User: The target is a PDZ domain-containing protein from Strombidinopsis acuminata.

Target sequence: MGAACCAGEDGGGGAQLSELKAAPPEKIDYGQEAEQTSEYTMVIDFRLPDGSCQKSSFTRRPLGLDIDKKMPMTTMRVRDGSAGQAAGVEVGWVIEAIQGQSIEGMDFKDAYEVLKKASADLAEQSP

Starting binder: NNHAGYGFPYGKLSSAVIERALDRFAAALRLFRAEPFSRSERFRRLEEIYRDAARLVTTPEEREDLDDIRIFFVRLVLAMPQ

Predicted complex (target, then binder):
């Protein structure tokens, strides 16, 4: 498993992380406090266009990031007011790892599933 | 109606709203090539163009075209130096 932030590739169109919001049936955490999602944090390692690496932490879904639908998973839009914007994500940032799991070498479907599964544990953003 | 100067492979555009949006994206790209802009400024201008057009689109076909055009121009800006 690589944690190198520099392993990104060019991406394809249009995968929106907001689609991850469509997984509200994730079982409610523990059944006892259900949600006690306080403190679940999803960390994404990005490669920036200048070659540098950034780790961004998220506690809420949807992230508001529209991701290209091919590898590398490139951010194509950051929605105003979103968790992605608040975390400082910008267009052009490429996802290289999710919760420490490198997505280098994965095809898009597999990488997107990693992202979708990690995002499913995020608390939903309040209205 | 591929606007050959951009290399956009779209053969037909769904409405005049989309044609005007394409023209605005193309004009922005020419400006980015002629004058210094940071990447953040370039993408902010593309988002403004997208948002203005999104207010005017009324069909799923128009939405799809607008999204495809936006992604095409984001890729062009990402390929620019700096």
């Amino acid at each position: 498993m690589g944690a190198a932030c520099c392993a990104g590739e060019d991406g394809g169109g249009g995968a929106q992380l907001s689609e991850l919001k469509a997984a509200p049936p994730e079982k409610i955490d523990y059944g006892q406090e259900a949600e006690q999602t306080s403190e679940y944090t999803m960390v994404i390692d990005f490669r920036l266009p200048d070659g540098s690496c950034q780790k961004s932490s998220f506690t809420r879904r949807p992230l508001g990031l529209d991701i290209d639908k091919k590898m590398p998973m490139t951010t194509m839009r950051v929605r105003d007011g979103s968790a992605g914007q608040a975390a400082g994500v910008e267009v052009g940032w490429v996802i290289e790892a999710i919760q420490g799991q490198s997505i280098e070498g994965m095809d898009f479907k597999d990488a997107y599933e990693v992202l979708k599964k990690a995002s499913a544990d995020l608390a939903e953003q309040s209205p | 109606n591929n606007h050959a100067g951009y290399g956009f492979p779209y053969g037909k555009l769904s409405s005049a709203v989309i044609e005007r949006a394409l023209d605005r994206f193309a004009a922005a790209l020419r400006l980015f090539r002629a004058e210094p802009f940071s990447r953040s400024e370039r993408f902010r201008r593309l988002e403004e163009i997208y948002r203005d057009a999104a207010r005017l689109v009324t069909t799923p076909e128009e939405r799809e075209d607008l999204d495809d055009i936006r992604i095409f121009f984001v890729r062009l800006v990402l390929a620019m130096p700096q």

Reply: All structures and outcomes here are computed predictions of the binding interface, not measurements.

User: How should the I71S variant rank against the reference, meaning the best design so far?

Reply: Above it in predicted binding, so I71S is carried forward. The binder's I71 rests against target M76, whereas serine hydrogen-bonds to target D68. Binder R70 also gives up its hydrogen bond to the M76 backbone and moves from the like-charged target R77 to a salt bridge with target D66, although binder R51 now nears R77. Both new polar contacts may contribute.

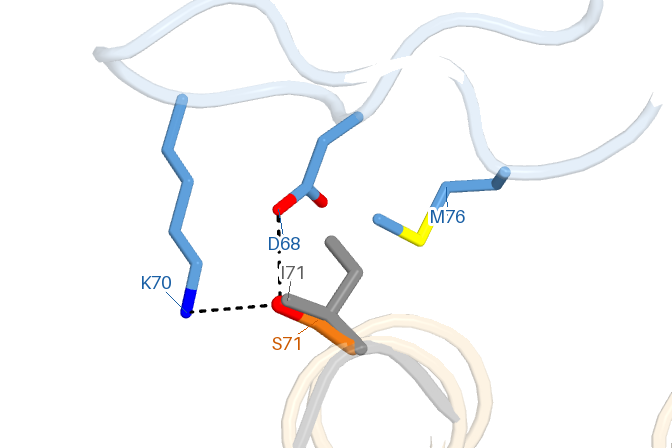
I71S near target D68, K70 and M76, with the old binder laid onto the new pose (old side chain gray, new orange, target residues blue). Only one of the repeated predictions is pictured each time, with dashes for its possible hydrogen bonds; the text goes by what most predictions agree on, which may be fewer bonds.

User: Is binding stronger or weaker with R70K?

Reply: Weaker, by prediction. In the binder's third helix, R70 bridges to target D66 and lies against M76. Lysine keeps the charge but loses the bridge and only grazes M76, suggesting that arginine's reach and broad tip matter.

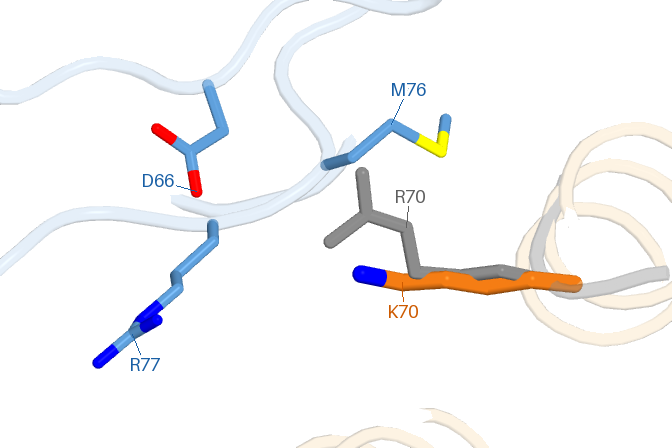
R70K with target D66, M76 and R77.

User: Does E47Q favour or disfavour binding?

Reply: It strongly disfavours predicted binding. E47, in the binder's second helix, lies against target R77 and forms a salt bridge with it. Glutamine is similar in size but neutral, and the variant cannot be placed reliably, so the charge looks essential.

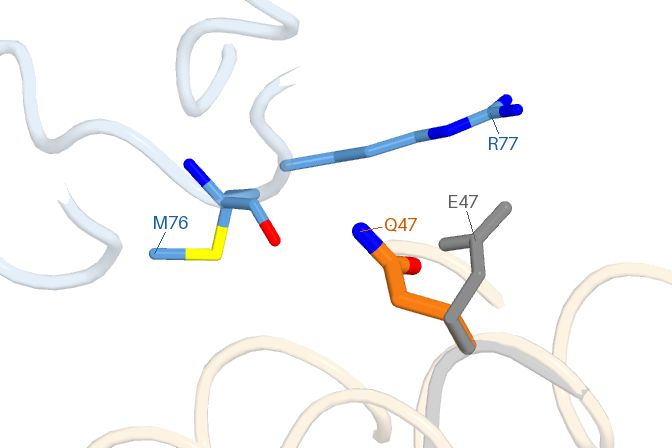
E47Q laid onto the reference pose, near target M76 and R77.

User: R75E: keep or toss?

Reply: Toss; predicted binding falls sharply. Binder R75 makes a salt bridge with target D68 and a hydrogen bond with target T74. No trustworthy pose emerges with glutamate, which would probably repel D68.

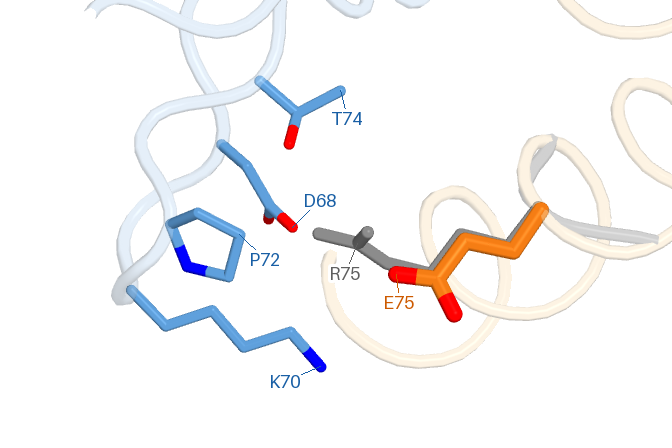
R75E laid onto the reference pose, near target D68, K70, P72 and T74.

User: Where does V74R rank against the reference?

Reply: Far below it in the predictions. Binder V74 makes a nonpolar contact with target M76. With arginine the binding pose is uncertain, plausibly because a long, charged side chain fits poorly on this greasy spot.

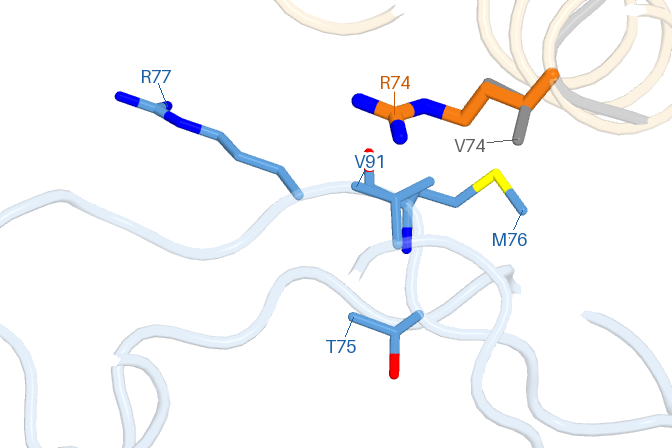
V74R laid onto the reference pose, near target T75, M76, R77 and V91.

User: Stronger or weaker with S71D?

Reply: Neither; predicted binding is about equal, and serine stays. Aspartate replaces the hydrogen bond to target D68 with a like-charge encounter, but touches target M76. Binder R75 loses its bond to T74 and R70 approaches target R77, while binder Y50 gains contact with R77 and R51 bridges to target D80. These shifts may cancel out.

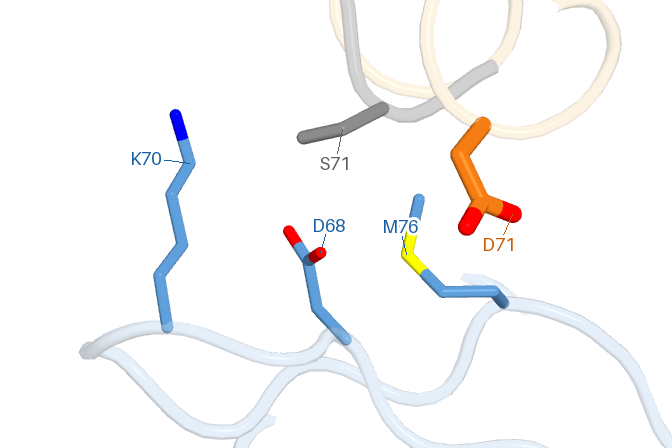
S71D with target D68, K70 and M76.

User: What does L78F do for binding?

Reply: It is predicted to disfavour it heavily. Binder L78 sits against target G92, where the absence of a side chain allows a close approach. The phenylalanine variant has no dependable pose, perhaps because its rigid ring cannot match leucine's fit.

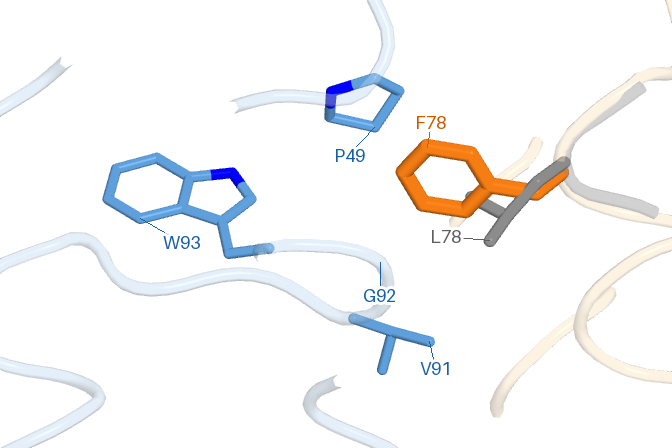
L78F laid onto the reference pose, near target P49, V91, G92 and W93.

User: Keep or toss E47W?

Reply: Toss; computed binding is far worse, and the binder's placement is unclear. Tryptophan can stack against arginine, but it cannot replace the salt bridge from binder E47 to target R77, which again points to charge.

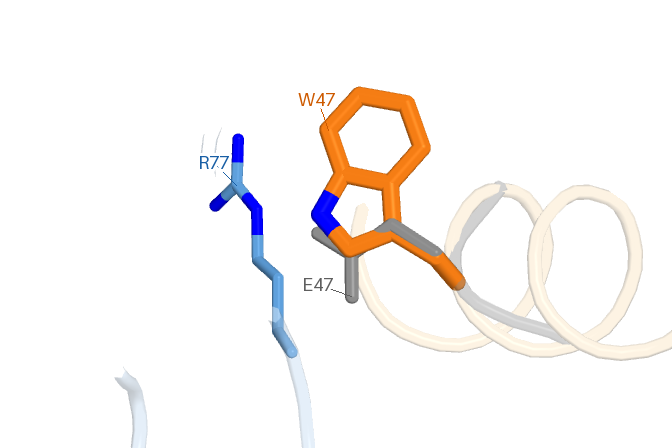
E47W laid onto the reference pose, beside target R77.

User: How does R70I compare with the reference?

Reply: It ranks far below in predicted binding, without a convincing pose. Isoleucine might suit target M76, but cannot pair with target D66. Lysine also loses that bridge, so the binder seems to need arginine's combination of charge and shape.

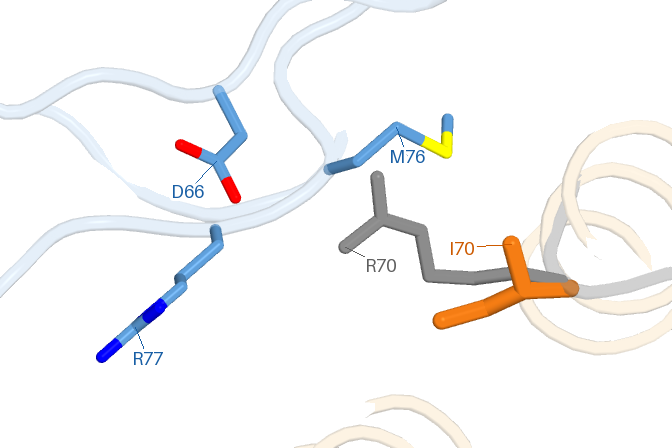
R70I laid onto the reference pose, near target D66, M76 and R77.

User: Does T58K make binding stronger or weaker?

Reply: Stronger, as modelled, and the reference becomes I71S+T58K. Position 58 is in a binder loop, and neither threonine nor lysine consistently touches the target, so the contacts do not explain the gain.

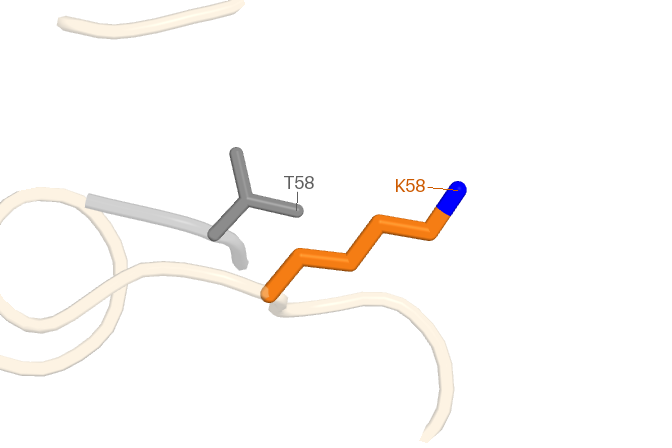
T58K, with no target residue close enough to draw.

User: Is R39P favourable or unfavourable?

Reply: Very unfavourable for predicted binding. Binder R39 only brushes target P49, and proline makes no lasting contact. Farther away, binder D67, R70 and S71 lose their bonds to target K69, D66 and D68 respectively, and R70 returns to the M76 backbone and R77. Proline may disturb the second helix and shift the whole binder.

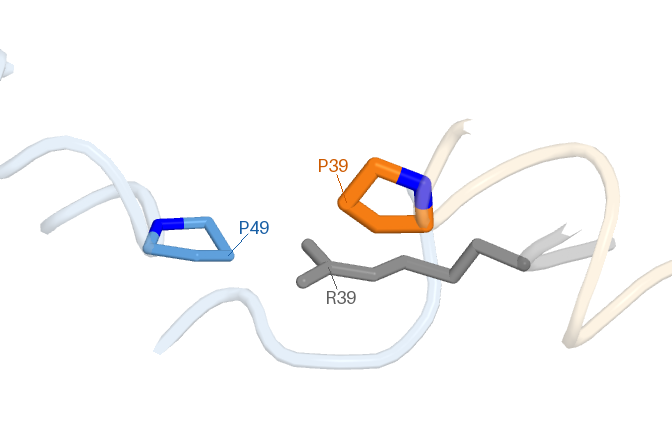
R39P beside target P49.

User: And A16P, keep or toss?

Reply: Either; predicted binding is about the same, so alanine stays. Position 16, in the binder's first helix, makes no stable target contact with either residue, which may explain why proline is tolerated.

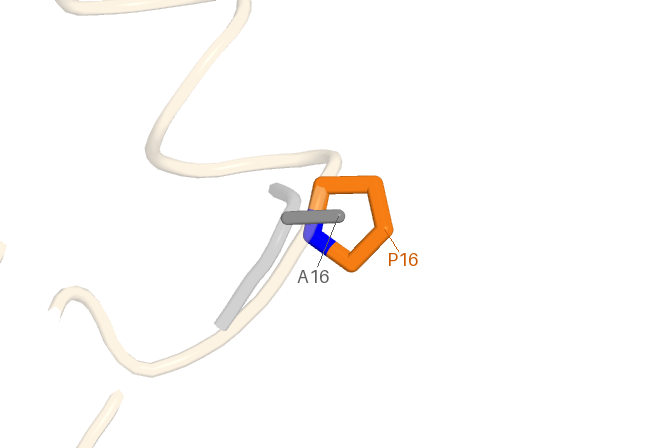
A16P, with no target residue near enough to show.

User: Where should F43Y be ranked?

Reply: Far below the reference in predicted binding. At binder position 43, both rings contact target V91. However, the variant loses the bonds from binder R70 to target D66 and from S71 to target D68, with R70 moving toward R77. The added hydroxyl may suit this nonpolar patch poorly and nudge the binder out of position.

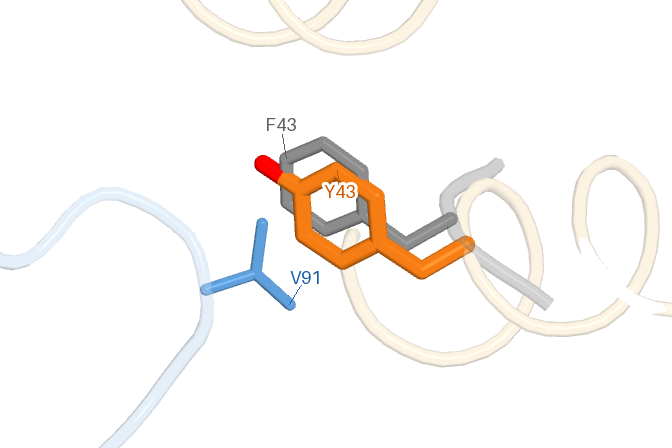
F43Y beside target V91.

User: With T58K in place, is S71D stronger or weaker?

Reply: Weaker, the prediction says. Aspartate again touches target M76 and trades the hydrogen bond for a like charge beside target D68. Binder Y50 gains contact with target R77 while E47 packs against it less, and R70 draws near it. Target K69 switches partners from binder D67 to binder D68. Across both backgrounds, aspartate offers no advantage over serine.

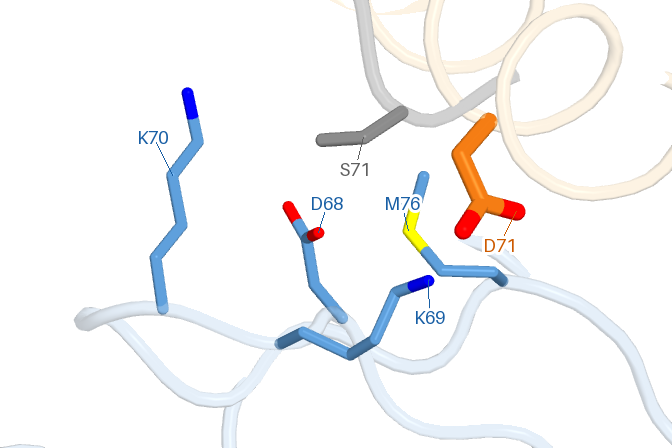
S71D with target D68, K69, K70 and M76.

User: Does R51E help or hinder binding?

Reply: It greatly helps predicted binding, making I71S+T58K+R51E the reference. Binder R51, one helical turn from E47, puts a positive charge near target R77. Glutamate instead lies against R77 and forms a second salt bridge to it. Turning repulsion into attraction probably explains the gain.

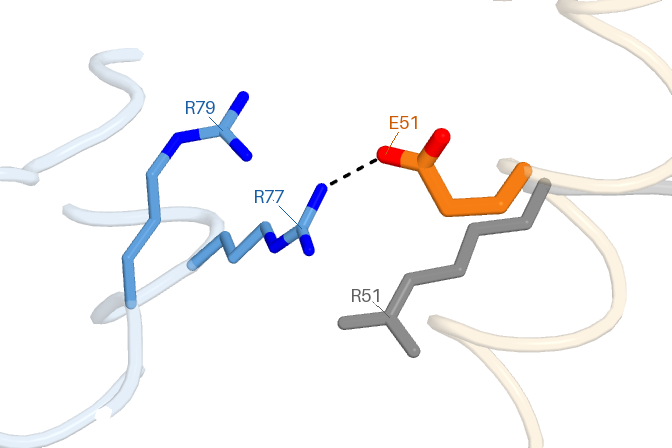
R51E with target R77 and R79.

User: E47K: keep or toss?

Reply: Toss; predicted binding drops steeply, and no reliable pose is found. Lysine removes the salt bridge from binder E47 and would bring a positive charge to target R77. Even with E51 present, position 47 appears to need its acid.

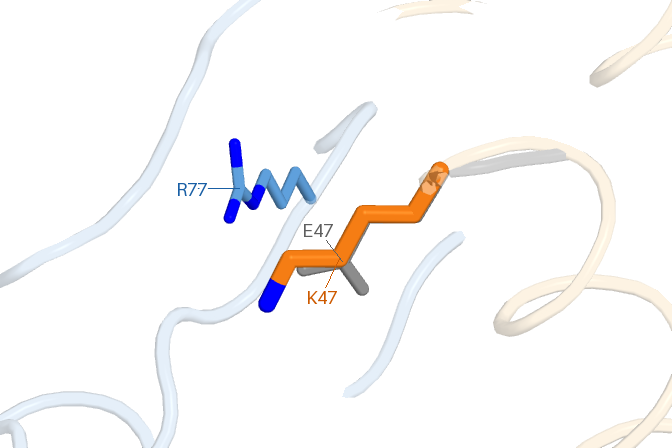
E47K laid onto the reference pose, beside target R77.

User: How does L78I rank?

Reply: Far below the reference, as computed. Isoleucine still contacts target G92, but binder R70 loses its packing against target M76. The contacts hardly explain so large a drop, though together with L78F it suggests that leucine's exact shape matters.

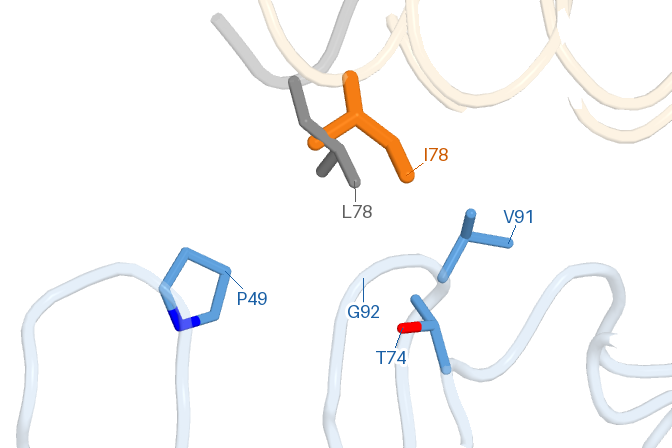
L78I with target P49, T74, V91 and G92.

User: Which design is best overall?

Reply: I71S+T58K+R51E, which is predicted to bind far better than the starting design and has a confidently modelled interface.

Final binder: NNHAGYGFPYGKLSSAVIERALDRFAAALRLFRAEPFSRSERFRRLEEIYEDAARLVKTPEEREDLDDIRSFFVRLVLAMPQ

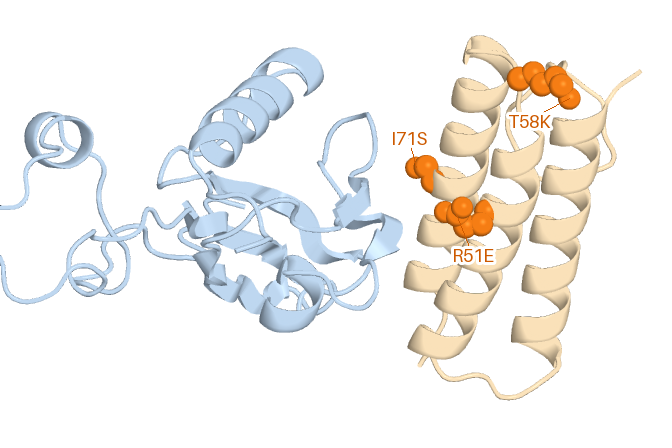
The final complex, with the target pale blue, the binder pale orange and the side chains that differ from the start as orange spheres.

User: What does this target want from a binder?

Reply: The predictions favour matched charges around a closely fitted nonpolar patch. Target R77 wants acids at binder positions 47 and 51. Target D66 and D68 pair with arginines at binder positions 70 and 75, and a small hydrogen-bonding serine at 71 also engages D68. Salt bridges from binder R44 to target D80 and from D67 to target K69 are present too, though untested by mutation.

For packing, the predictions favour binder F43 against target V91, V74 against M76 and L78 against G92. Lysine at binder position 58 also helps, for unclear reasons.

They argue against removing the acid at 47, placing like charges opposite target R77 or D68, putting arginine at 74, or introducing proline at 39. Even conservative swaps such as R70K, F43Y and L78I weaken predicted binding, so shape appears to count alongside chemistry.